Scientist: This site mixes greasy side chains with lysines, glutamates and a histidine, so a binder has to cover nonpolar surface without stranding the polar groups around it. The target is general odorant-binding protein 19d-like isoform X1 from Colias crocea, and the binder is an 83-residue miniprotein.

Target sequence: MECSGEHSVTSHEVNMMKDHKIPSSDNAKCLLACVFKKVGWIDDKGMFDDESAYQLSLKEFSDDKDKIKNARKLYDLCKKVNEETVNDAEKGCERASLLATCLVNNAAQVILISPLKLTCIGK

Starting binder: GPSASRFVEPVVLAPLKEKIFGVTTSEEKIRDAVRSMLFFTKDEPEEERDEARAFLRDWFPPEDRPLVRRELRRAVERRRRAR

How do the two fit together?

Colleague: The binder's second helix lies along the target's nonpolar surface, with its third and fourth helices adding contacts alongside. All the structures and binding effects here come from prediction, with no laboratory measurement behind them.

Scientist: With that as the working design, what does Glu18→Leu do? The binder's glutamate, in the second helix, only grazes target His20.

Colleague: It is expected to hurt, and the candidate can't be placed reliably on the target. Leucine may be too greasy for a position that is probably mostly exposed to water.

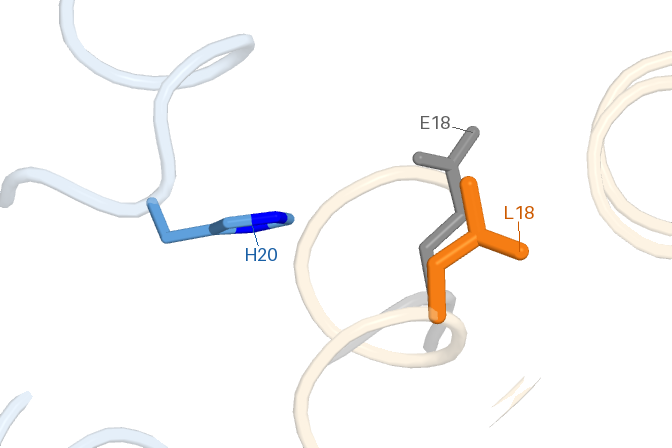
Glu18→Leu beside target His20, with the old side chain in gray, the new one in orange and target residues in blue. Dashes in these pictures mark polar contacts in a single prediction; the description keeps to bonds found in a majority of the models.

Scientist: What about Phe39→His, in the third helix? That ring makes faint contact with target Lys38 and Val39.

Colleague: Computed binding goes down, and the docking becomes uncertain. Histidine is smaller and more polar, so it may be a poor substitute against valine and the carbon chain of lysine.

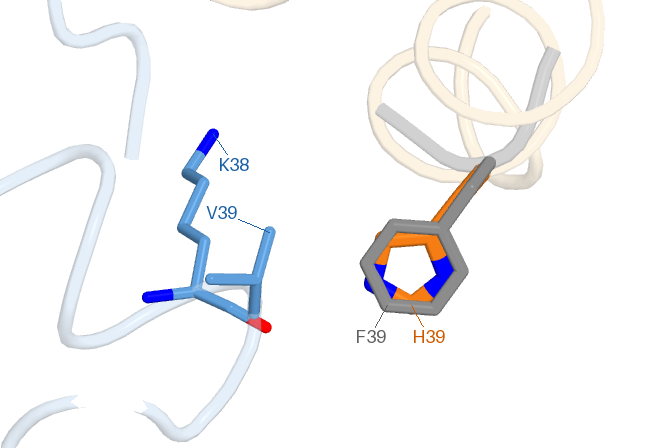
Phe39→His near target Lys38 and Val39, with the variant laid onto the earlier design's pose.

Scientist: And Phe39→Leu, replacing the same lightly touching ring with something nonpolar?

Colleague: That is also predicted to be deleterious, with no dependable placement. Polarity alone therefore can't explain both results. I'd infer that phenylalanine's size or shape matters, possibly within the binder's own fold.

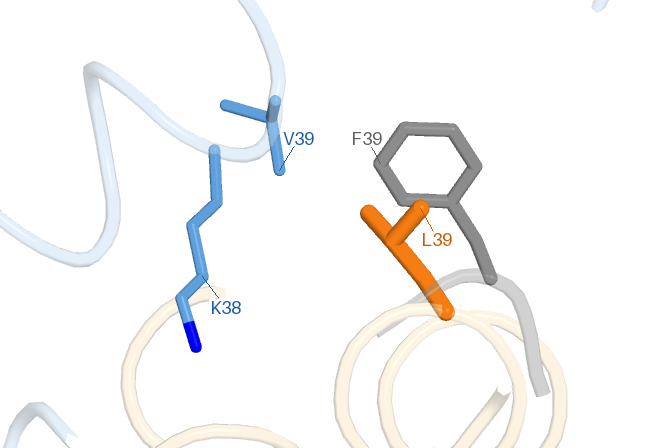
Phe39→Leu near target Lys38 and Val39.

Scientist: In the second helix, binder Lys17 forms a salt bridge with target Glu60. What happens with Lys17→Glu?

Colleague: The modelled interaction gets weaker, and the binder's position is left in doubt. The likely cause is that an attraction becomes a repulsion, in a region where binder Asp32 already sits near Glu60.

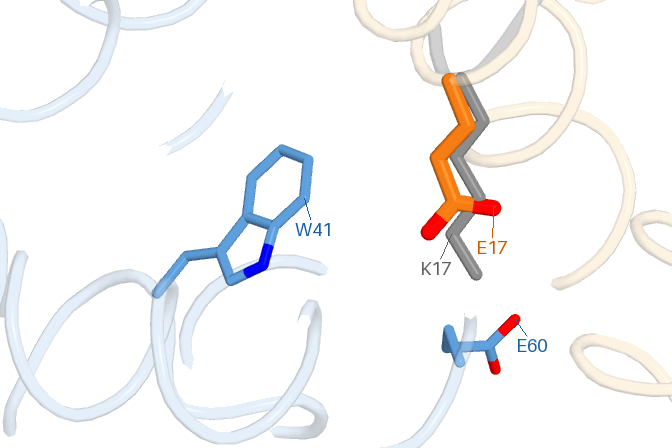
Lys17→Glu with target Trp41 and Glu60.

Scientist: Binder Phe40, in the third helix, rests against target Lys38. How does Phe40→Tyr fare?

Colleague: It is expected to hurt, and there's no trustworthy arrangement to inspect. Tyrosine adds only a hydroxyl, which may lack room or a hydrogen-bonding partner.

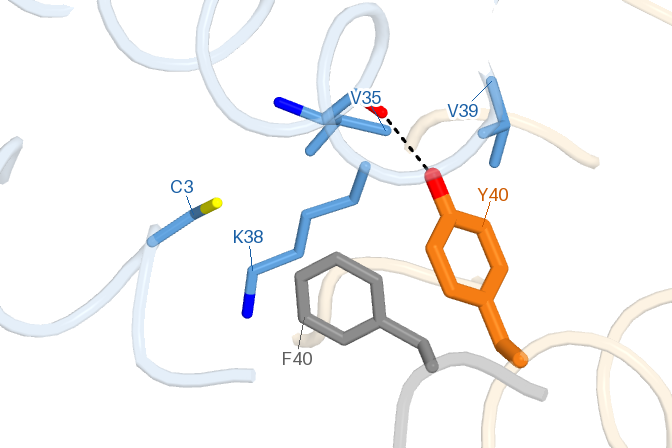
Phe40→Tyr with target Cys3, Val35, Lys38 and Val39.

Scientist: What if Phe40→Leu replaces that ring against target Lys38?

Colleague: Computed binding drops, again without a settled pose. Leucine is nonpolar but may not supply the broad, flat face that lies well against a lysine chain.

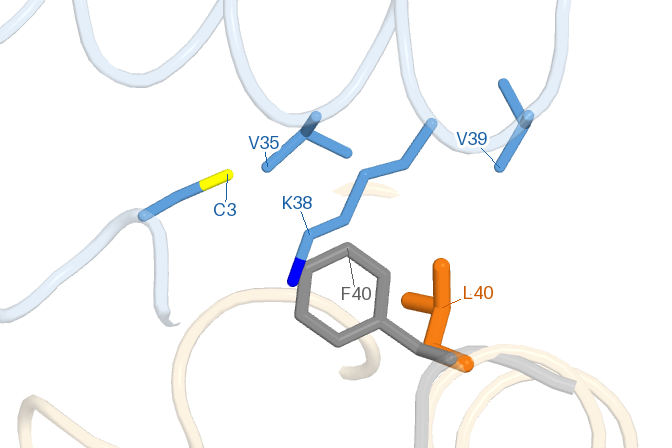
Phe40→Leu with target Cys3, Val35, Lys38 and Val39.

Scientist: And Phe40→Asn, putting a small amide in the ring's place by target Lys38?

Colleague: It is predicted to be deleterious, and the placement is unreliable. With larger, smaller and polar replacements all falling short, the position seems to want a plain aromatic ring. The working design is still the starting one.

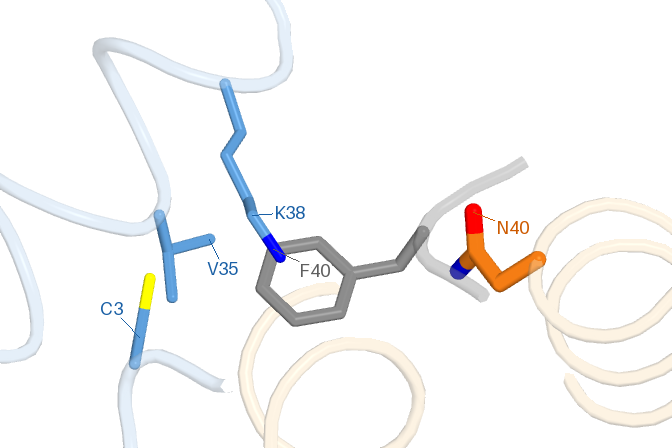
Phe40→Asn with target Cys3, Val35 and Lys38.

Scientist: Binder Pro15, in the second helix, nestles against target Met17 and Lys18, and its backbone hydrogen-bonds to His20. What does Pro15→Tyr give?

Colleague: It is predicted to be about neutral, though the pose is too uncertain to read contacts from. Proline may not be essential, but the bulky ring offers no evident advantage and isn't kept.

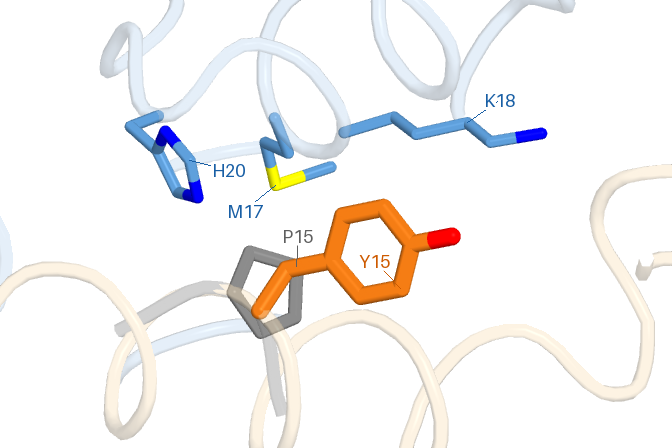
Pro15→Tyr with target Met17, Lys18 and His20.

Scientist: Back at binder Glu18, with its slight touch on target His20, what about Glu18→Arg?

Colleague: The modelled interaction weakens, and the complex is poorly defined. Arginine is comfortable in water, so greasiness can't be the whole story here. Both replacements remove a negative charge, which may be useful, though the sparse contact doesn't establish why.

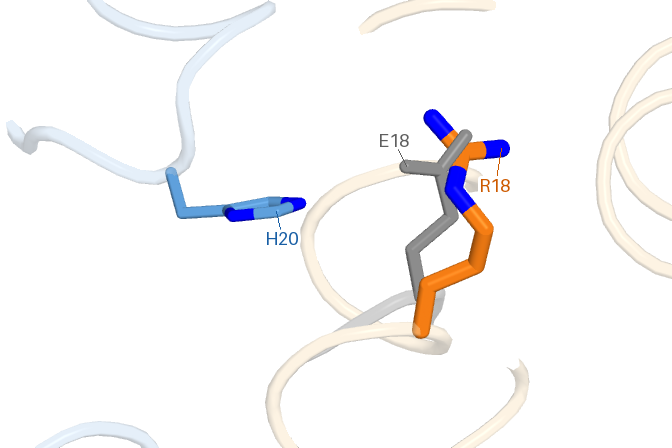
Glu18→Arg beside target His20.

Scientist: Binder Lys19, also in the second helix, lies against target His20 and Val104. How does Lys19→Pro do?

Colleague: Computed binding is essentially unchanged, so the lysine stays. Proline keeps the His20 contact but loses Val104. Elsewhere, binder Val8 reaches target Val14, while binder Glu9 hydrogen-bonds to target Ser4 and comes near the like-charged Glu2. The gains and losses may cancel.

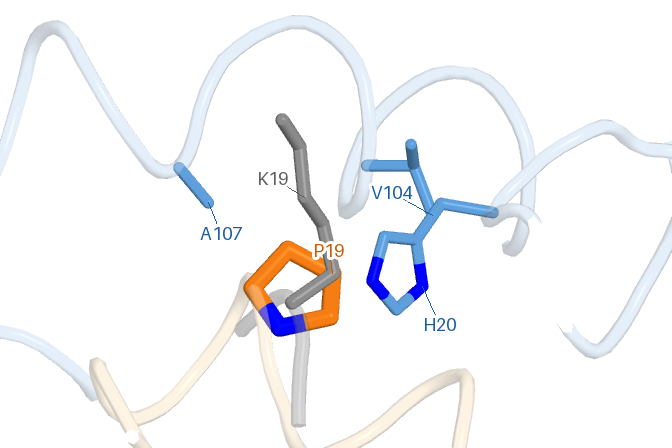
Lys19→Pro with target His20, Val104 and Ala107.

Scientist: At the end of that helix, binder Phe21 sits against target Phe61, Lys67 and Ala71. What about Phe21→Met?

Colleague: It is expected to make little difference and isn't carried forward. Methionine keeps those neighbours and adds target Ser57 and Ile68. Binder Leu13 and Leu16 gain contact with target Val39 and Ala100, respectively, and binder Glu18 hydrogen-bonds to target His20. A flexible chain apparently fills this space adequately, but touching more residues needn't improve predicted binding.

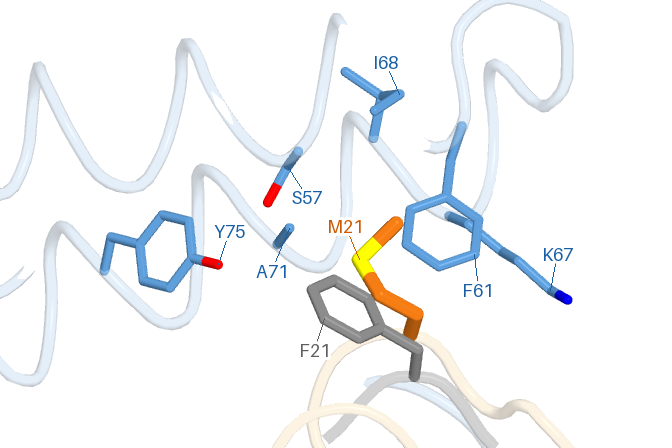
Phe21→Met among target Ser57, Phe61, Lys67, Ile68, Ala71 and Tyr75.

Scientist: What does Pro15→Glu do, where the proline meets target Met17 and Lys18 and has its backbone bond to His20?

Colleague: The modelled interaction gets much stronger, and this becomes the working design. Glutamate gives up Met17, keeps Lys18 and the backbone bond, and now lies against His20 and hydrogen-bonds to it through the side chain. Further away, binder Arg6 forms a backbone-to-backbone hydrogen bond with target Met1, binder Glu9 also meets Met1, and binder Val8 reaches target Val14. Binder Ile20 loses target Leu74, and binder Phe21 loses target Lys67.

Scientist: Why might glutamate differ so much from tyrosine?

Colleague: Tyrosine removes the proline too, so that alone is unlikely to explain it. I'd infer that a flexible acid suits this polar edge, accepting a hydrogen bond from histidine with a positive lysine nearby.

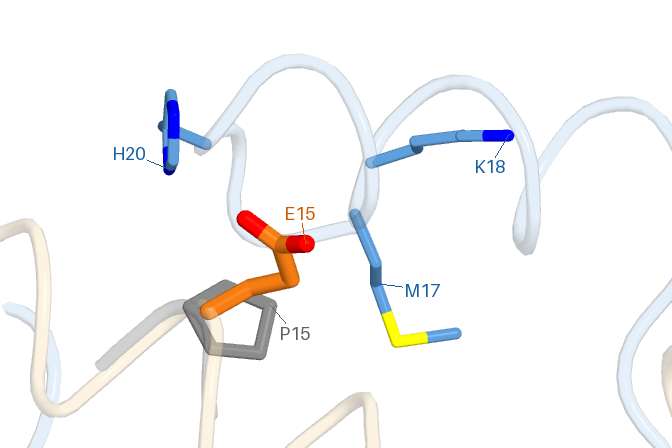
Pro15→Glu with target Met17, Lys18 and His20.

Scientist: With Glu15 in place, what about Leu13→Phe? That second-helix leucine leans on target Val35.

Colleague: Computed binding goes down sharply. The ring touches target Val35, Val39, Trp41 and Leu56, and binder Glu9 gains a salt bridge to target Lys38 while nearing Glu2. But binder Arg6 and Phe7 lose target Met1, and binder Ser5 loses target Val9. The extra bulk may shift the helix enough to loosen the binder's N-terminal hold.

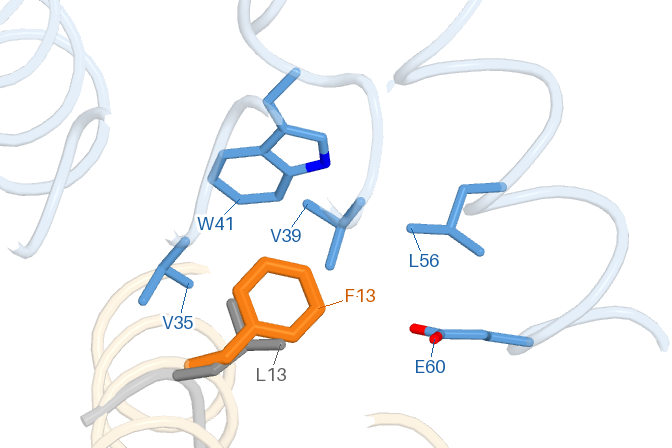
Leu13→Phe with target Val35, Val39, Trp41, Leu56 and Glu60.

Scientist: In this working design, binder Phe40 covers target Val35 as well as Lys38. How does Phe40→Ile fare?

Colleague: It is expected to hurt badly. Isoleucine leaves both and only brushes target Glu2. Binder Glu9 forms a salt bridge with target Lys38 but loses Met1 and its bond to the Ser4 backbone, and binder Arg6 loses its bond to target Met1. Small gains elsewhere don't compensate. As with the other replacements, the ring's shape seems hard to reproduce.

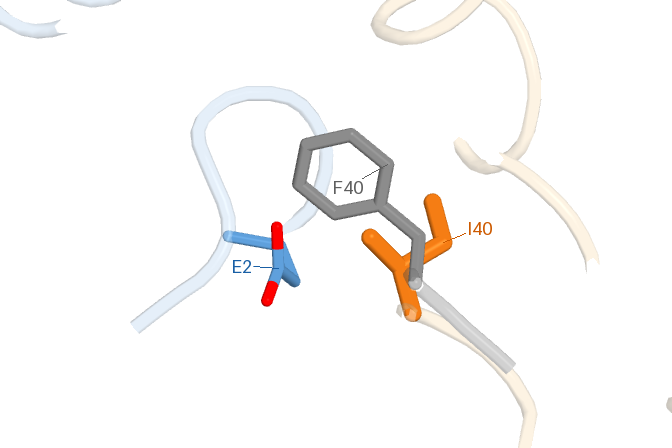
Phe40→Ile near target Glu2, with the old binder laid onto the new pose.

Scientist: Binder Asp32, in the third helix, lies close to target Glu60, and both are negative. What does Asp32→Ser do?

Colleague: It is predicted to be deleterious. Serine removes the like-charge pairing and hardly reaches Glu60. Binder Ser5 trades a hydrogen bond to target Ser4 for one to the Val9 backbone, binder Glu9 gains target Leu31, and binder Ile20 loses target Val104. These contacts don't clearly explain the decline, so the aspartate may have a role within the binder.

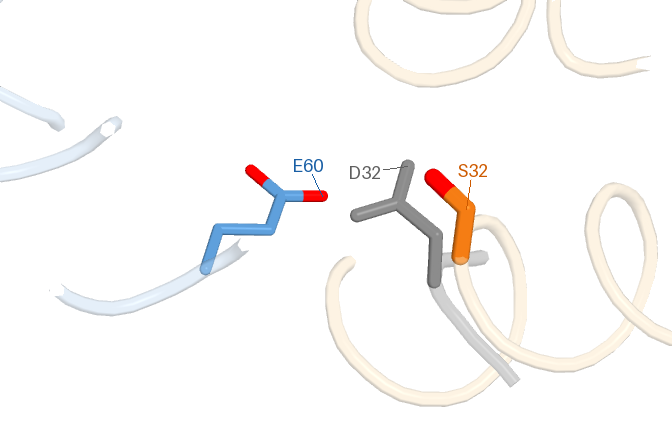
Asp32→Ser beside target Glu60.

Scientist: Early in the second helix, binder Glu9 touches target Met1, Cys3, Ser4 and Val35. It hydrogen-bonds to the Cys3 and Ser4 backbone and to the Ser4 side chain. What about Glu9→Tyr?

Colleague: The modelled interaction gets far weaker. Tyrosine lies against target Cys3, Ser4, Leu31 and Val35, but makes none of those hydrogen bonds. Binder Arg6, Glu15 and Ile20 also lose their contacts with target Met1, Lys18 and Trp41, respectively. A carboxylate can accept hydrogen bonds from several directions, which probably holds the target's N-terminus in a way the ring cannot.

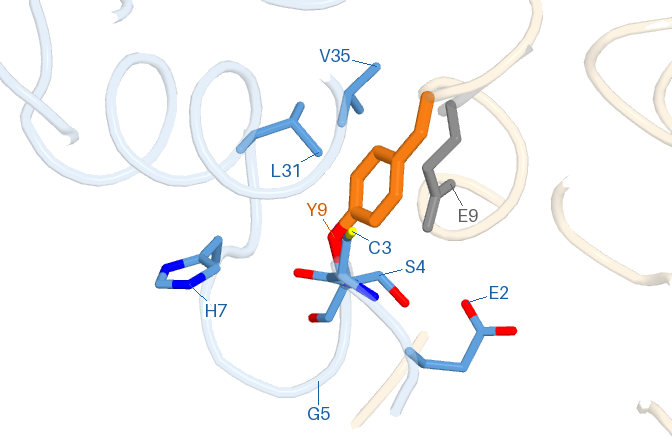
Glu9→Tyr with target Glu2, Cys3, Ser4, Gly5, His7, Leu31 and Val35.

Scientist: Binder Phe21 now rests on target Phe61, Ala71 and Tyr75. What happens with Phe21→His?

Colleague: It is expected to help, and it joins the working design. Histidine hydrogen-bonds to target Ser57 and sits against Ser57, Phe61 and Lys67, leaving Ala71 and Tyr75. Binder Leu13 gains target Val39 and Trp41, and binder Val8 gains target Leu31. Binder Ile20 loses target Val104, while binder Glu15 lies less closely against target His20 but still hydrogen-bonds to it. Methionine reached Ser57 without bonding to it, so a ring with a polar atom may be the advantage, although that candidate lacked Glu15.

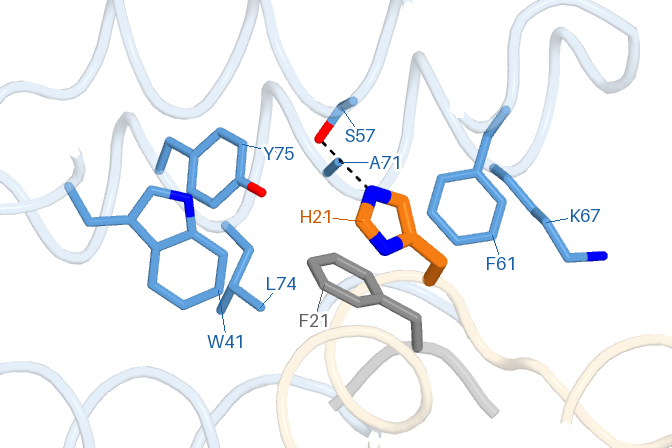
Phe21→His with target Trp41, Ser57, Phe61, Lys67, Ala71, Leu74 and Tyr75.

Scientist: Which design comes out best overall?

Colleague: The one carrying Pro15→Glu + Phe21→His. Its computed binding is far above that of the starting design, and its interface is modelled with confidence.

Final binder: GPSASRFVEPVVLAELKEKIHGVTTSEEKIRDAVRSMLFFTKDEPEEERDEARAFLRDWFPPEDRPLVRRELRRAVERRRRAR

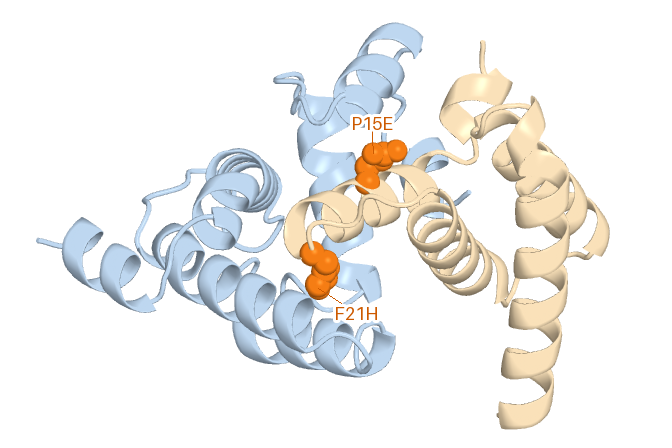
The whole final complex, with the target in pale blue, the binder in pale orange and the side chains that differ from the start as orange spheres.

Scientist: So what does this target want from a binder?

Colleague: The predictions favor a nonpolar helical face with hydrogen-bonding groups along its edges. Binder Val8, Val12, Leu13, Leu16 and Ile20 cover a surface that includes target Val14, Met17, Leu31, Val35, Phe36, Trp41 and Leu103, though of these binder positions only 13 was varied. Around that face, they favor binder Glu9 for the target's N-terminal Cys3 and Ser4, Glu15 for target His20, His21 for target Ser57, and a positive Lys17 opposite target Glu60. Binder positions 39 and 40 do best with phenylalanine by target Lys38, while position 19 seems more tolerant.

The predictions argue against an aromatic ring at binder position 9, extra bulk at 13, an acid at 17, and removing the acids at 18 and 32, however dispensable those look. They also favor preserving the backbone bond between binder Arg6 and target Met1, which disappears in every candidate with a large computed loss.